# Editing an antibody against the SMOC-1 thyroglobulin type-1 domain

A lone tryptophan sits on a strand of the thyroglobulin type-1 domain of mouse SPARC-related modular calcium-binding protein 1 (SMOC-1). The surface around it is the target for an antibody Fv. All structures and binding effects here come from computational prediction, not laboratory measurement.

Target sequence: QSKCRLERAQALEQAKKPQEAVFVPECGEDGSFTQVQCHTYTGYCWCVTPDGKPISGSSVQNKTPVC

Starting antibody: VH: QVQLVQSGAEVKKPGASVKVSCKASGYTFTNFLMNWVRQATGQGLEWMGWIMTKFGIAGYAQKFQGRVTMTRNTSISTAYMELSSLRSEDTAVYYCARGIFHGNELIMDYWGQGTTVTVSS VL: QSVLTQPPSVSAAPGQKVTISCSGSSSNIGRYGVSWYQQLPGTAPKLLIYDNNKRPSGIPDRFSGSKSGTSATLGITGLQTGDEADYYCGTNSGRNAATSVFGGGTKLTVL

Backbone model:
């Protein structure tokens, strides 16, 4: 099990609680974190390292960052 | 029970900075946004911005862009708001408020007790 | 100038009903759910109503909310002296729910 897929599964379970602002990570077909991650509720997207950590200063609202 | 406890009152001179803390308990800190809202004496509520506590990514109201910084320390479940280049107009009570989404609305369901910041020469 | 417009004050006698209006636009109230906050003197705001007309646990049903178009209304029946407070509407603005806005507040006096 990849780190991304495990985190995604946990997030989807938490998202069944409508009171929580849960982030659901995006995974590629190989189970890795996609380079761009987005928070649906706020419209913010950012770049991540291969292990899913946000890259400082990369966040943008309502558009896709250049990674 | 959800509880938000803020740091104590601050007196500052114009041009200084202030950093207010908000310690959360009774819930999973990283699952919720934290909002900051201020209220000058006899005035209404003014939203300043929020922080995604899990990632430290913040969104600020246009009026405060460039002067406000919102951060957190997830190991102690504490959010921070720092306002720089203070002016007398920044004299207000500053609140932290937990943010949740319900449908398409961001709701502030629990509030801290408030922190009075006085800016005077 | 508040993005959402509320009357500055309203008053009514104990036992009566009062309504408080909140007027916005298509980019805020017309698009997003509306919440109402009660601020008793010397205290932090407290959530009264969310999603236009829903009450959190512990809020009595004499508090009600509604929304029509770009306007929202808080209703309070059976007024009590303990209801004397400032009341704020709140909602979101823009393309997504990342920006919050508040009304200017309404002072309720129970005479």
């Amino acid at each position: 099990q990849s780190k991304c897929r495990l985190e995604r599964a946990q997030a989807l379970e938490q998202a069944k609680k409508p009171q929580e602002a849960v982030f659901v990570p995006e995974c590629g077909e190989d189970g890795s974190f996609t380079q761009v991650q987005c928070h649906t509720y706020t419209g913010y997207c950012w770049c991540v390292t291969p292990d899913g950590k946000p890259i400082s200063g990369s966040s943008v609202q309502n558009k896709t960052p250049v990674c | 029970q959800v509880q938000l406890v803020q740091s104590g009152a601050e007196v500052k001179k114009p041009g200084a900075s202030v950093k207010v803390s908000c310690k959360a308990s009774g819930y999973t800190f990283t699952n919720f946004l934290m909002n900051w809202v201020r209220q000058a004496t006899g005035q209404g509520l003014e939203w300043m911005g929020w922080i995604m506590t899990k990632f430290g990514i913040a969104g600020y109201a246009q009026k405060f862009q460039g002067r406000v910084t919102m951060t957190r320390n997830t190991s102690i479940s504490t959010a921070y708001m720092e306002l720089s280049s203070l002016r007398s107009e920044d004299t207000a009570v500053y609140y932290c408020a937990r943010g949740i989404f319900h449908g398409n609305e961001l709701i502030m369901d629990y509030w801290g007790q408030g922190t009075t910041v006085t800016v005077s020469s | 100038q508040s993005v959402l417009t509320q009357p500055p004050s309203v008053s009514a006698a104990p036992g009566q009903k009062v309504t408080i209006s909140c007027s916005g636009s298509s980019s805020n109230i017309g698009r997003y759910g509306v919440s109402w906050y009660q601020q008793l003197p010397g205290t932090a705001p407290k959530l009264l109503i969310y999603d236009n007309n829903k009450r959190p646990s512990g809020i009595p049903d004499r508090f009600s909310g509604s929304k029509s178009g770009t306007s929202a209304t808080l209703g309070i029946t059976g007024l009590q002296t303990g209801d004397e407070a400032d009341y704020y509407c709140g909602t979101n603005s823009g393309r997504n729910a990342a920006t919050s806005v508040f009304g200017g507040g309404t002072k309720l006096t129970v005479l």

Numbering runs sequentially along each chain. At the start, heavy-chain M52, F55 and I57 in CDR-H2 gather around the tryptophan, target W46. Heavy-chain F101 in CDR-H3 lies against target A21, H39, Y41 and T42, while light-chain N96 and A98 in CDR-L3 also meet T42. Each mutant is built from, and compared with, the best design so far: the incumbent.

## Heavy-chain I57T

What does heavy-chain I57T do to binding?

Prediction: It weakens binding, and the incumbent stays.

Heavy-chain I57 rests against target W46. Threonine is smaller and more polar, so it probably covers the indole ring less well. The mutant cannot be placed reliably on the target, leaving its contacts unknown.

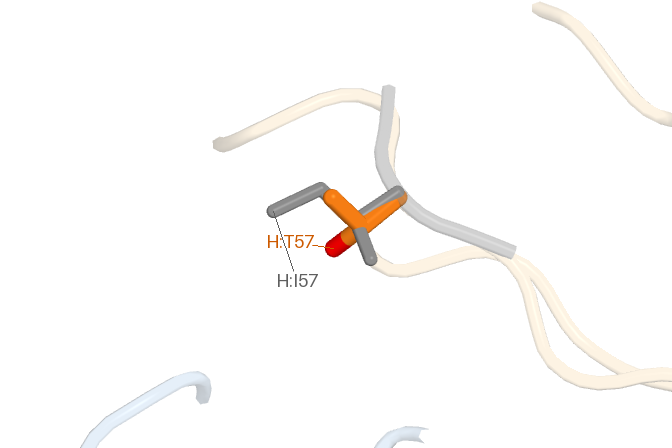
Heavy-chain I57T, with the old binder overlaid on the new pose, shows the old side chain in gray and the new in orange; target residues, blue in other close-ups, are too distant to draw. Dashes in these pictures mark polar contacts in a single prediction; the text counts only contacts that most of the models share.

## Heavy-chain F55E/I57T

What happens to affinity when heavy-chain F55E/I57T is introduced?

Prediction: Affinity falls, so neither edit is kept.

Heavy-chain F55 touches target F23, W46 and P54, a hydrophobic patch where burying a glutamate should be costly. No dependable pose emerges, and because I57T already loses alone, the share due to F55E is unclear.

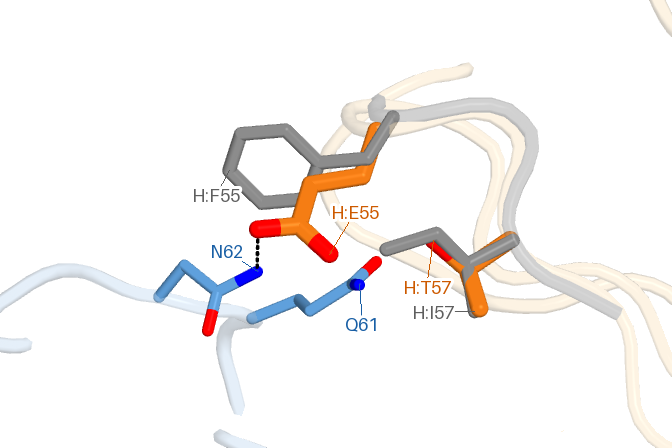
Heavy-chain F55E/I57T appears with target Q61 and N62, the old binder overlaid on the new pose.

## Heavy-chain F32L/G103Q

Would heavy-chain F32L/G103Q compromise the hold on the target?

Prediction: Unlikely; the hold probably tightens slightly. This mutant becomes the incumbent.

In CDR-H1, F32 leans on target E20, whereas leucine finds no steady partner, and neighboring heavy-chain N31 loses its hydrogen bond to E20. In CDR-H3, position 103 only grazes target Y41 as either residue. These contacts do not explain the gain.

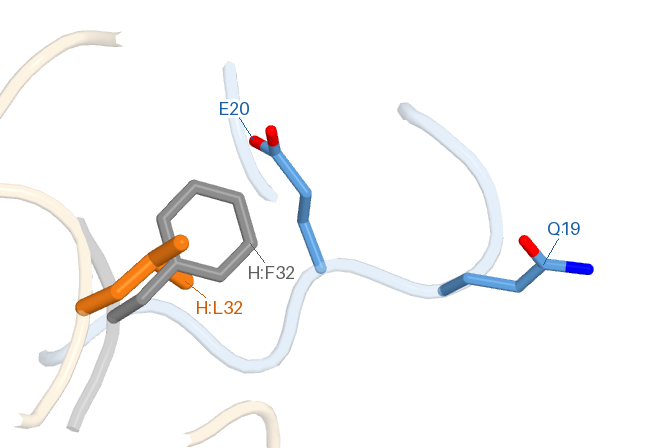
Heavy-chain F32L is shown with target Q19 and E20.

## Light-chain A98T

Claim: light-chain A98T makes a better binder than the incumbent. Agree or disagree?

Prediction: Disagree; it is expected to bind worse, and alanine stays.

Light-chain A98 sets its methyl group against target T42. A branched threonine may crowd the loop as it stands, but there is no trustworthy pose to confirm this.

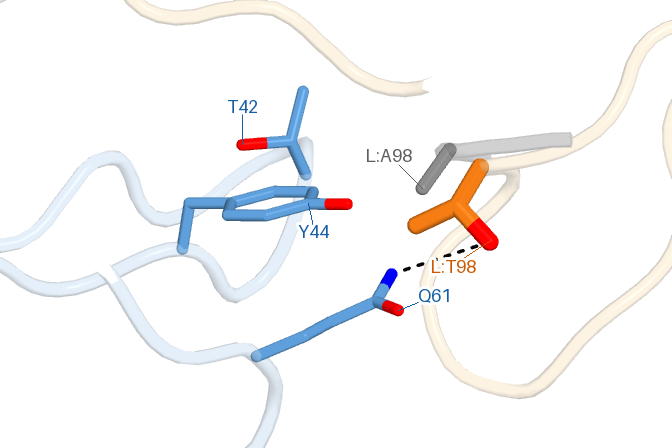
Light-chain A98T is shown with target T42, Y44 and Q61.

## Heavy-chain Q103V

What does heavy-chain Q103V do to binding?

Prediction: It weakens binding, so glutamine remains.

Heavy-chain Q103 merely brushes target Y41, and the mutant's placement is uncertain. With so little contact to lose, one possibility is that valine's branching near the backbone disfavors the shape of CDR-H3.

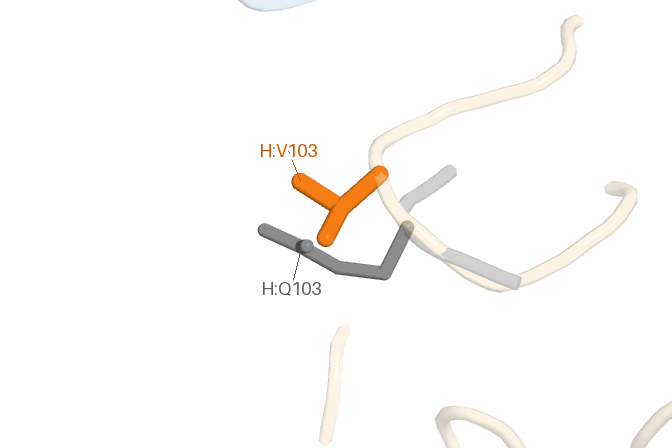
Heavy-chain Q103V is shown with no target residue near enough to draw.

## Heavy-chain L32F/N104Y with light-chain A97N

What happens to affinity with heavy-chain L32F/N104Y and light-chain A97N?

Prediction: Affinity falls slightly, and the incumbent stands.

Heavy-chain F32 regains target E20, and heavy-chain Y104 reaches target T40 and Y41 where asparagine has no steady contact. However, light-chain position 97 loses its backbone hydrogen bond to the backbone of target Y41, and heavy-chain F101 leaves target H39. Among these and other shifts, the losses may just outweigh the added aromatic packing.

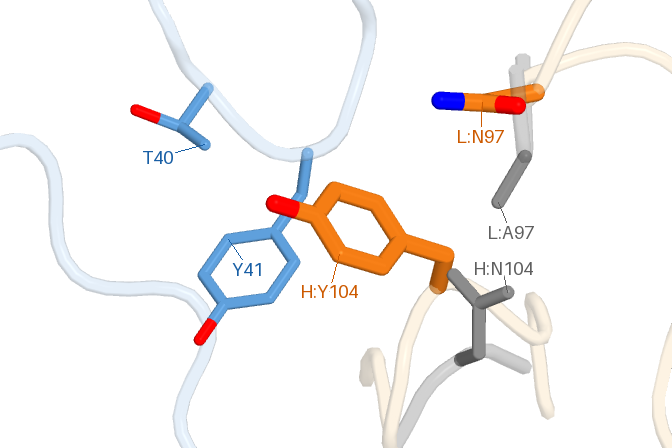
Heavy-chain N104Y and light-chain A97N appear with target T40 and Y41.

## Heavy-chain I100S with light-chain A97I

Would heavy-chain I100S with light-chain A97I compromise the hold?

Prediction: Unlikely; the hold probably stays about the same. Neither edit is adopted.

Heavy-chain position 100 skims target Q19 as isoleucine or serine. Light-chain I97 keeps alanine's backbone hydrogen bond to target Y41 and adds packing against that residue, while heavy-chain I57 picks up target S59. The extra contact brings no clear net benefit.

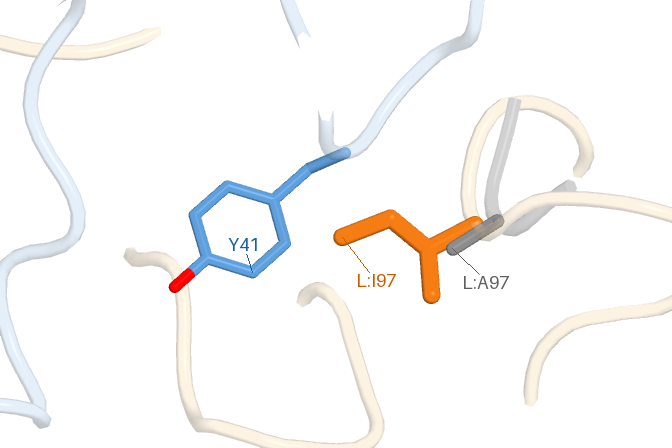
Light-chain A97I is shown with target Y41.

## Heavy-chain H102D

Claim: heavy-chain H102D binds better than the incumbent. Agree or disagree?

Prediction: Disagree; it is expected to bind worse, so histidine stays.

In CDR-H3, H102 lies against target Q19. Aspartate replaces the ring with a short acidic group that nearby target E20 could repel. This remains an inference, since the mutant has no reliable pose.

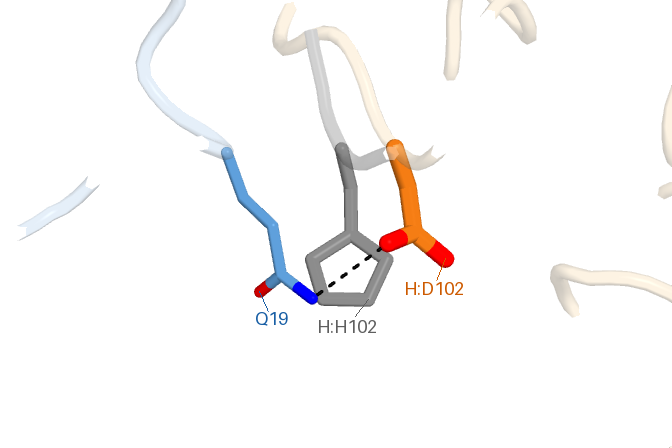
Heavy-chain H102D is shown with target Q19.

## Heavy-chain L32F/Q103G with light-chain S93L

What does heavy-chain L32F/Q103G with light-chain S93L do to binding?

Prediction: Nothing notable; binding holds steady, and the incumbent remains.

This is the starting antibody plus light-chain S93L, where neither residue steadily touches the target. Heavy-chain position 103 still grazes target Y41. CDR-H1 recovers packing on target E20 and hydrogen bonds to E20 and A21, but heavy-chain F101 loses target T42, apparently an even trade.

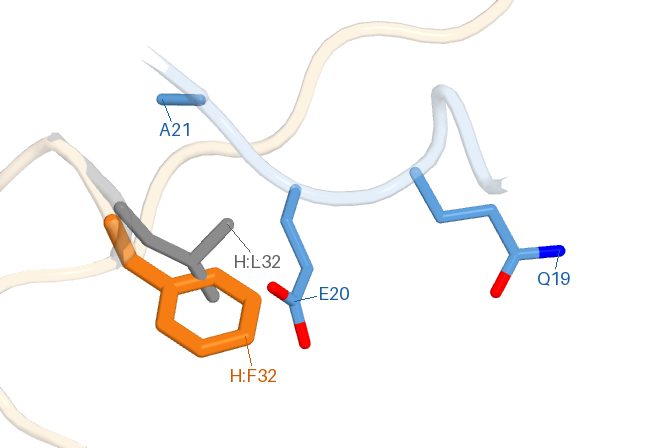
Heavy-chain L32F appears with target Q19, E20 and A21.

## Heavy-chain Q103G with light-chain S93A/A98G

What happens to affinity with heavy-chain Q103G and light-chain S93A/A98G?

Prediction: Affinity falls, and the edits are dropped.

Of the residues replaced, only light-chain A98 sits firmly against the target, at T42. Glycine removes its methyl group and may loosen CDR-L3. That is a plausible cause, but combined edits and an uncertain pose prevent assigning blame.

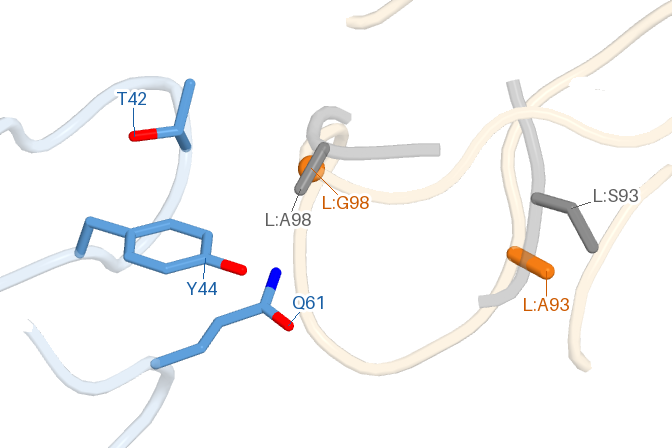
Light-chain S93A/A98G appears with target T42, Y44 and Q61.

## Heavy-chain L33F

Would heavy-chain L33F compromise the hold?

Prediction: Unlikely; the hold probably tightens. This mutant is the new incumbent.

In CDR-H1, L33 has no consistent target contact. Phenylalanine reaches target H39, on a strand, and T42, in a short helical turn, while heavy-chain N104 settles against target Y41. The larger, flat ring probably fills space that leucine leaves open, and as the only edit it earns the credit.

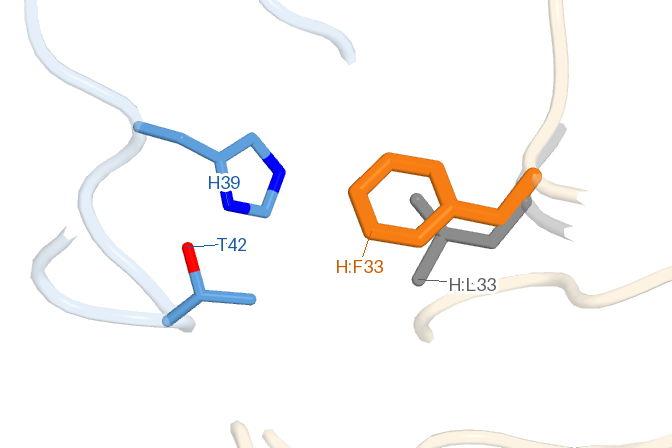
Heavy-chain L33F is shown with target H39 and T42.

## Heavy-chain Q103G

Claim: heavy-chain Q103G binds better than the incumbent. Agree or disagree?

Prediction: Agree, it is expected to bind slightly better, and the edit carries forward.

Heavy-chain Q103 now has no steady contact, while glycine lightly touches target Y41. Removing the side chain may let CDR-H3 approach more comfortably. Earlier mutants pair this reversion with other edits; here it is isolated, with heavy-chain F33 in place.

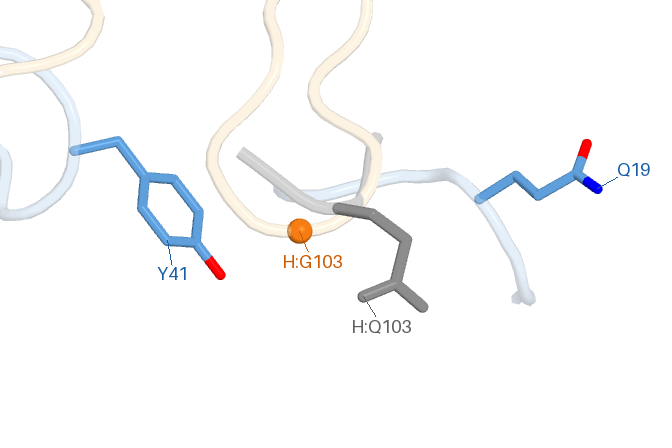
Heavy-chain Q103G is shown with target Q19 and Y41.

## Heavy-chain N31Y with light-chain Y50H

What does heavy-chain N31Y with light-chain Y50H do to binding?

Prediction: Little; binding holds steady, and neither edit is kept.

Heavy-chain N31 just reaches target A21, and light-chain Y50, in the framework, just reaches target Q19. Neither replacement keeps a steady contact. Elsewhere, heavy-chain I57 meets target S59 and light-chain R95 hydrogen-bonds to the backbone of target N62, perhaps offsetting those small losses.

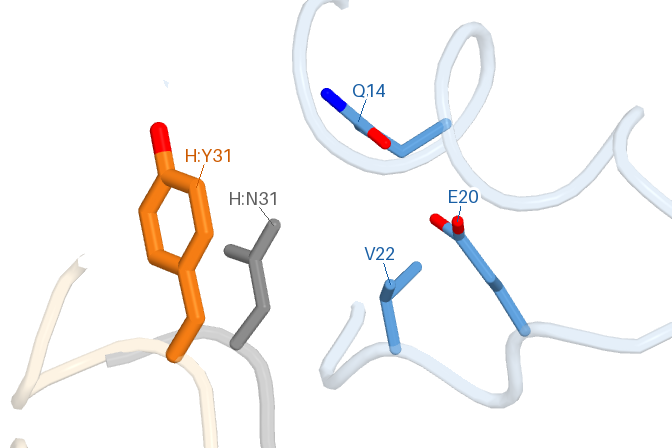
Heavy-chain N31Y appears with target Q14, E20 and V22.

## Heavy-chain F55V with light-chain N96G/A98T

What happens to affinity with heavy-chain F55V and light-chain N96G/A98T?

Prediction: Affinity rises, and all three edits join the incumbent.

Heavy-chain V55 gives up target P54 but keeps hydrophobic contact with F23 and W46. Light-chain N96G surrenders packing on target T42 and hydrogen bonds to Q61 and N62, leaving a faint touch on Y41. Light-chain T98 loses alanine's contact with target Y44, keeps T42 and makes its own hydrogen bond to Q61.

The changes spread. Heavy-chain N31 and L32 gain target E20, and heavy-chain M52 gains target T42. Heavy-chain F101 releases target H39 and T42, and light-chain A97 loses its backbone bond to target Y41.

Since light-chain A98T loses alone in an earlier incumbent, context seems to matter. The nearby glycine may make room for threonine, though no mutant isolates that pairing.

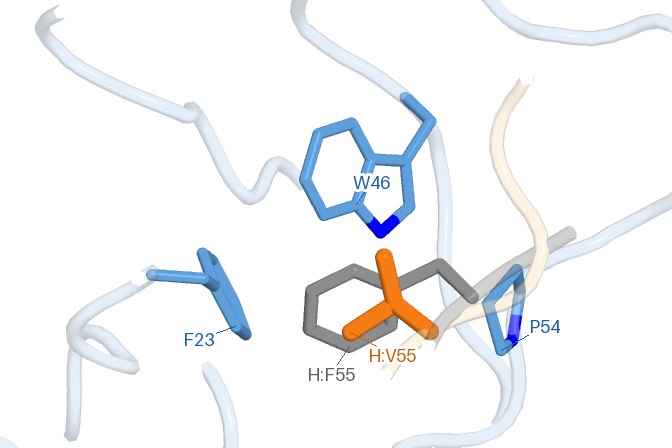
Heavy-chain F55V appears with target F23, W46 and P54.

## Heavy-chain F101Q with light-chain A97N

Would heavy-chain F101Q with light-chain A97N compromise the hold?

Prediction: Yes, likely by a large margin. The incumbent stays.

Heavy-chain F101 nestles against target Q19, A21 and Y41, with a hydrogen bond between its backbone and that of Q19. Glutamine keeps A21 and Y41 but loses both interactions with Q19. Light-chain position 97 grazes target Y41 either way, and new packing by light-chain T98 does not rescue the mutant. Trading a rigid ring for a flexible amide is the likelier cause, although A97N is never tested alone.

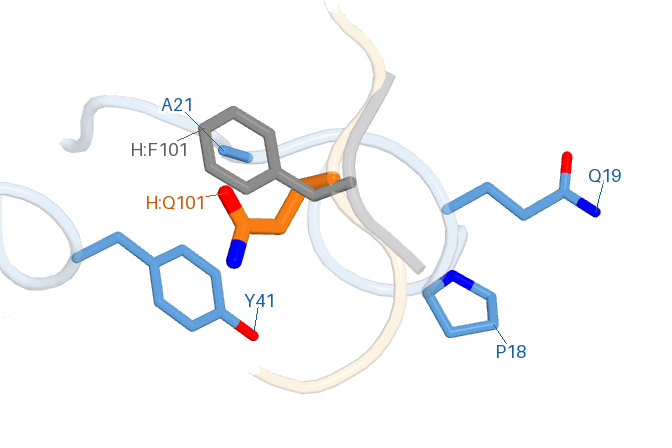
Heavy-chain F101Q appears with target P18, Q19, A21 and Y41.

## The resulting design

The best design carries heavy-chain F32L/L33F/F55V and light-chain N96G/A98T, with heavy-chain position 103 back at glycine. It is predicted to bind far better than the start, and its modelled interface is moderately confident.

Final sequence: VH: QVQLVQSGAEVKKPGASVKVSCKASGYTFTNLFMNWVRQATGQGLEWMGWIMTKVGIAGYAQKFQGRVTMTRNTSISTAYMELSSLRSEDTAVYYCARGIFHGNELIMDYWGQGTTVTVSS VL: QSVLTQPPSVSAAPGQKVTISCSGSSSNIGRYGVSWYQQLPGTAPKLLIYDNNKRPSGIPDRFSGSKSGTSATLGITGLQTGDEADYYCGTNSGRGATTSVFGGGTKLTVL

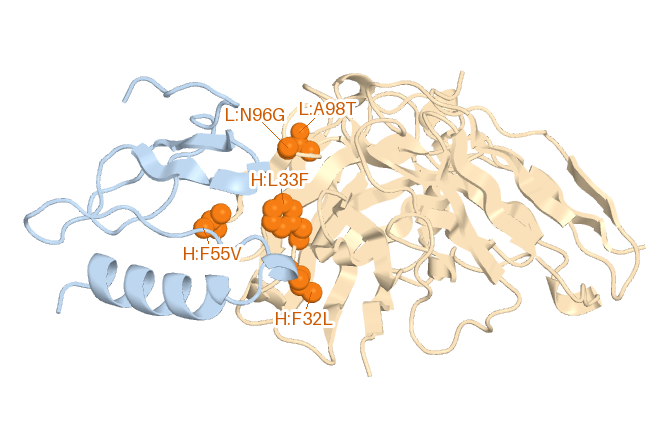
The whole final complex shows the target in pale blue and the binder in pale orange, with side chains that differ from the start as orange spheres.

## What this target wants from a binder

The predictions favor hydrophobic cover for target W46 and its neighbors F23 and Y44, supplied by heavy-chain W50, M52, V55 and I57. They also favor an aromatic ring at heavy-chain 33, against target H39 and T42.

In CDR-H3, they favor F101 across target Q19, A21 and Y41, and H102, which hydrogen-bonds to target Q19 in the final model. Glycine has a slight edge at heavy-chain 103, where its backbone bonds to target Y41. Light-chain 98 suits a small side chain against target T42, with threonine favored only alongside light-chain N96G and heavy-chain F55V.

The predictions argue against polar replacements facing target W46, and against aspartate at heavy-chain 102 or valine at 103. Glutamine at heavy-chain 101 and glycine at light-chain 98 also look risky, though that evidence comes only from combined edits.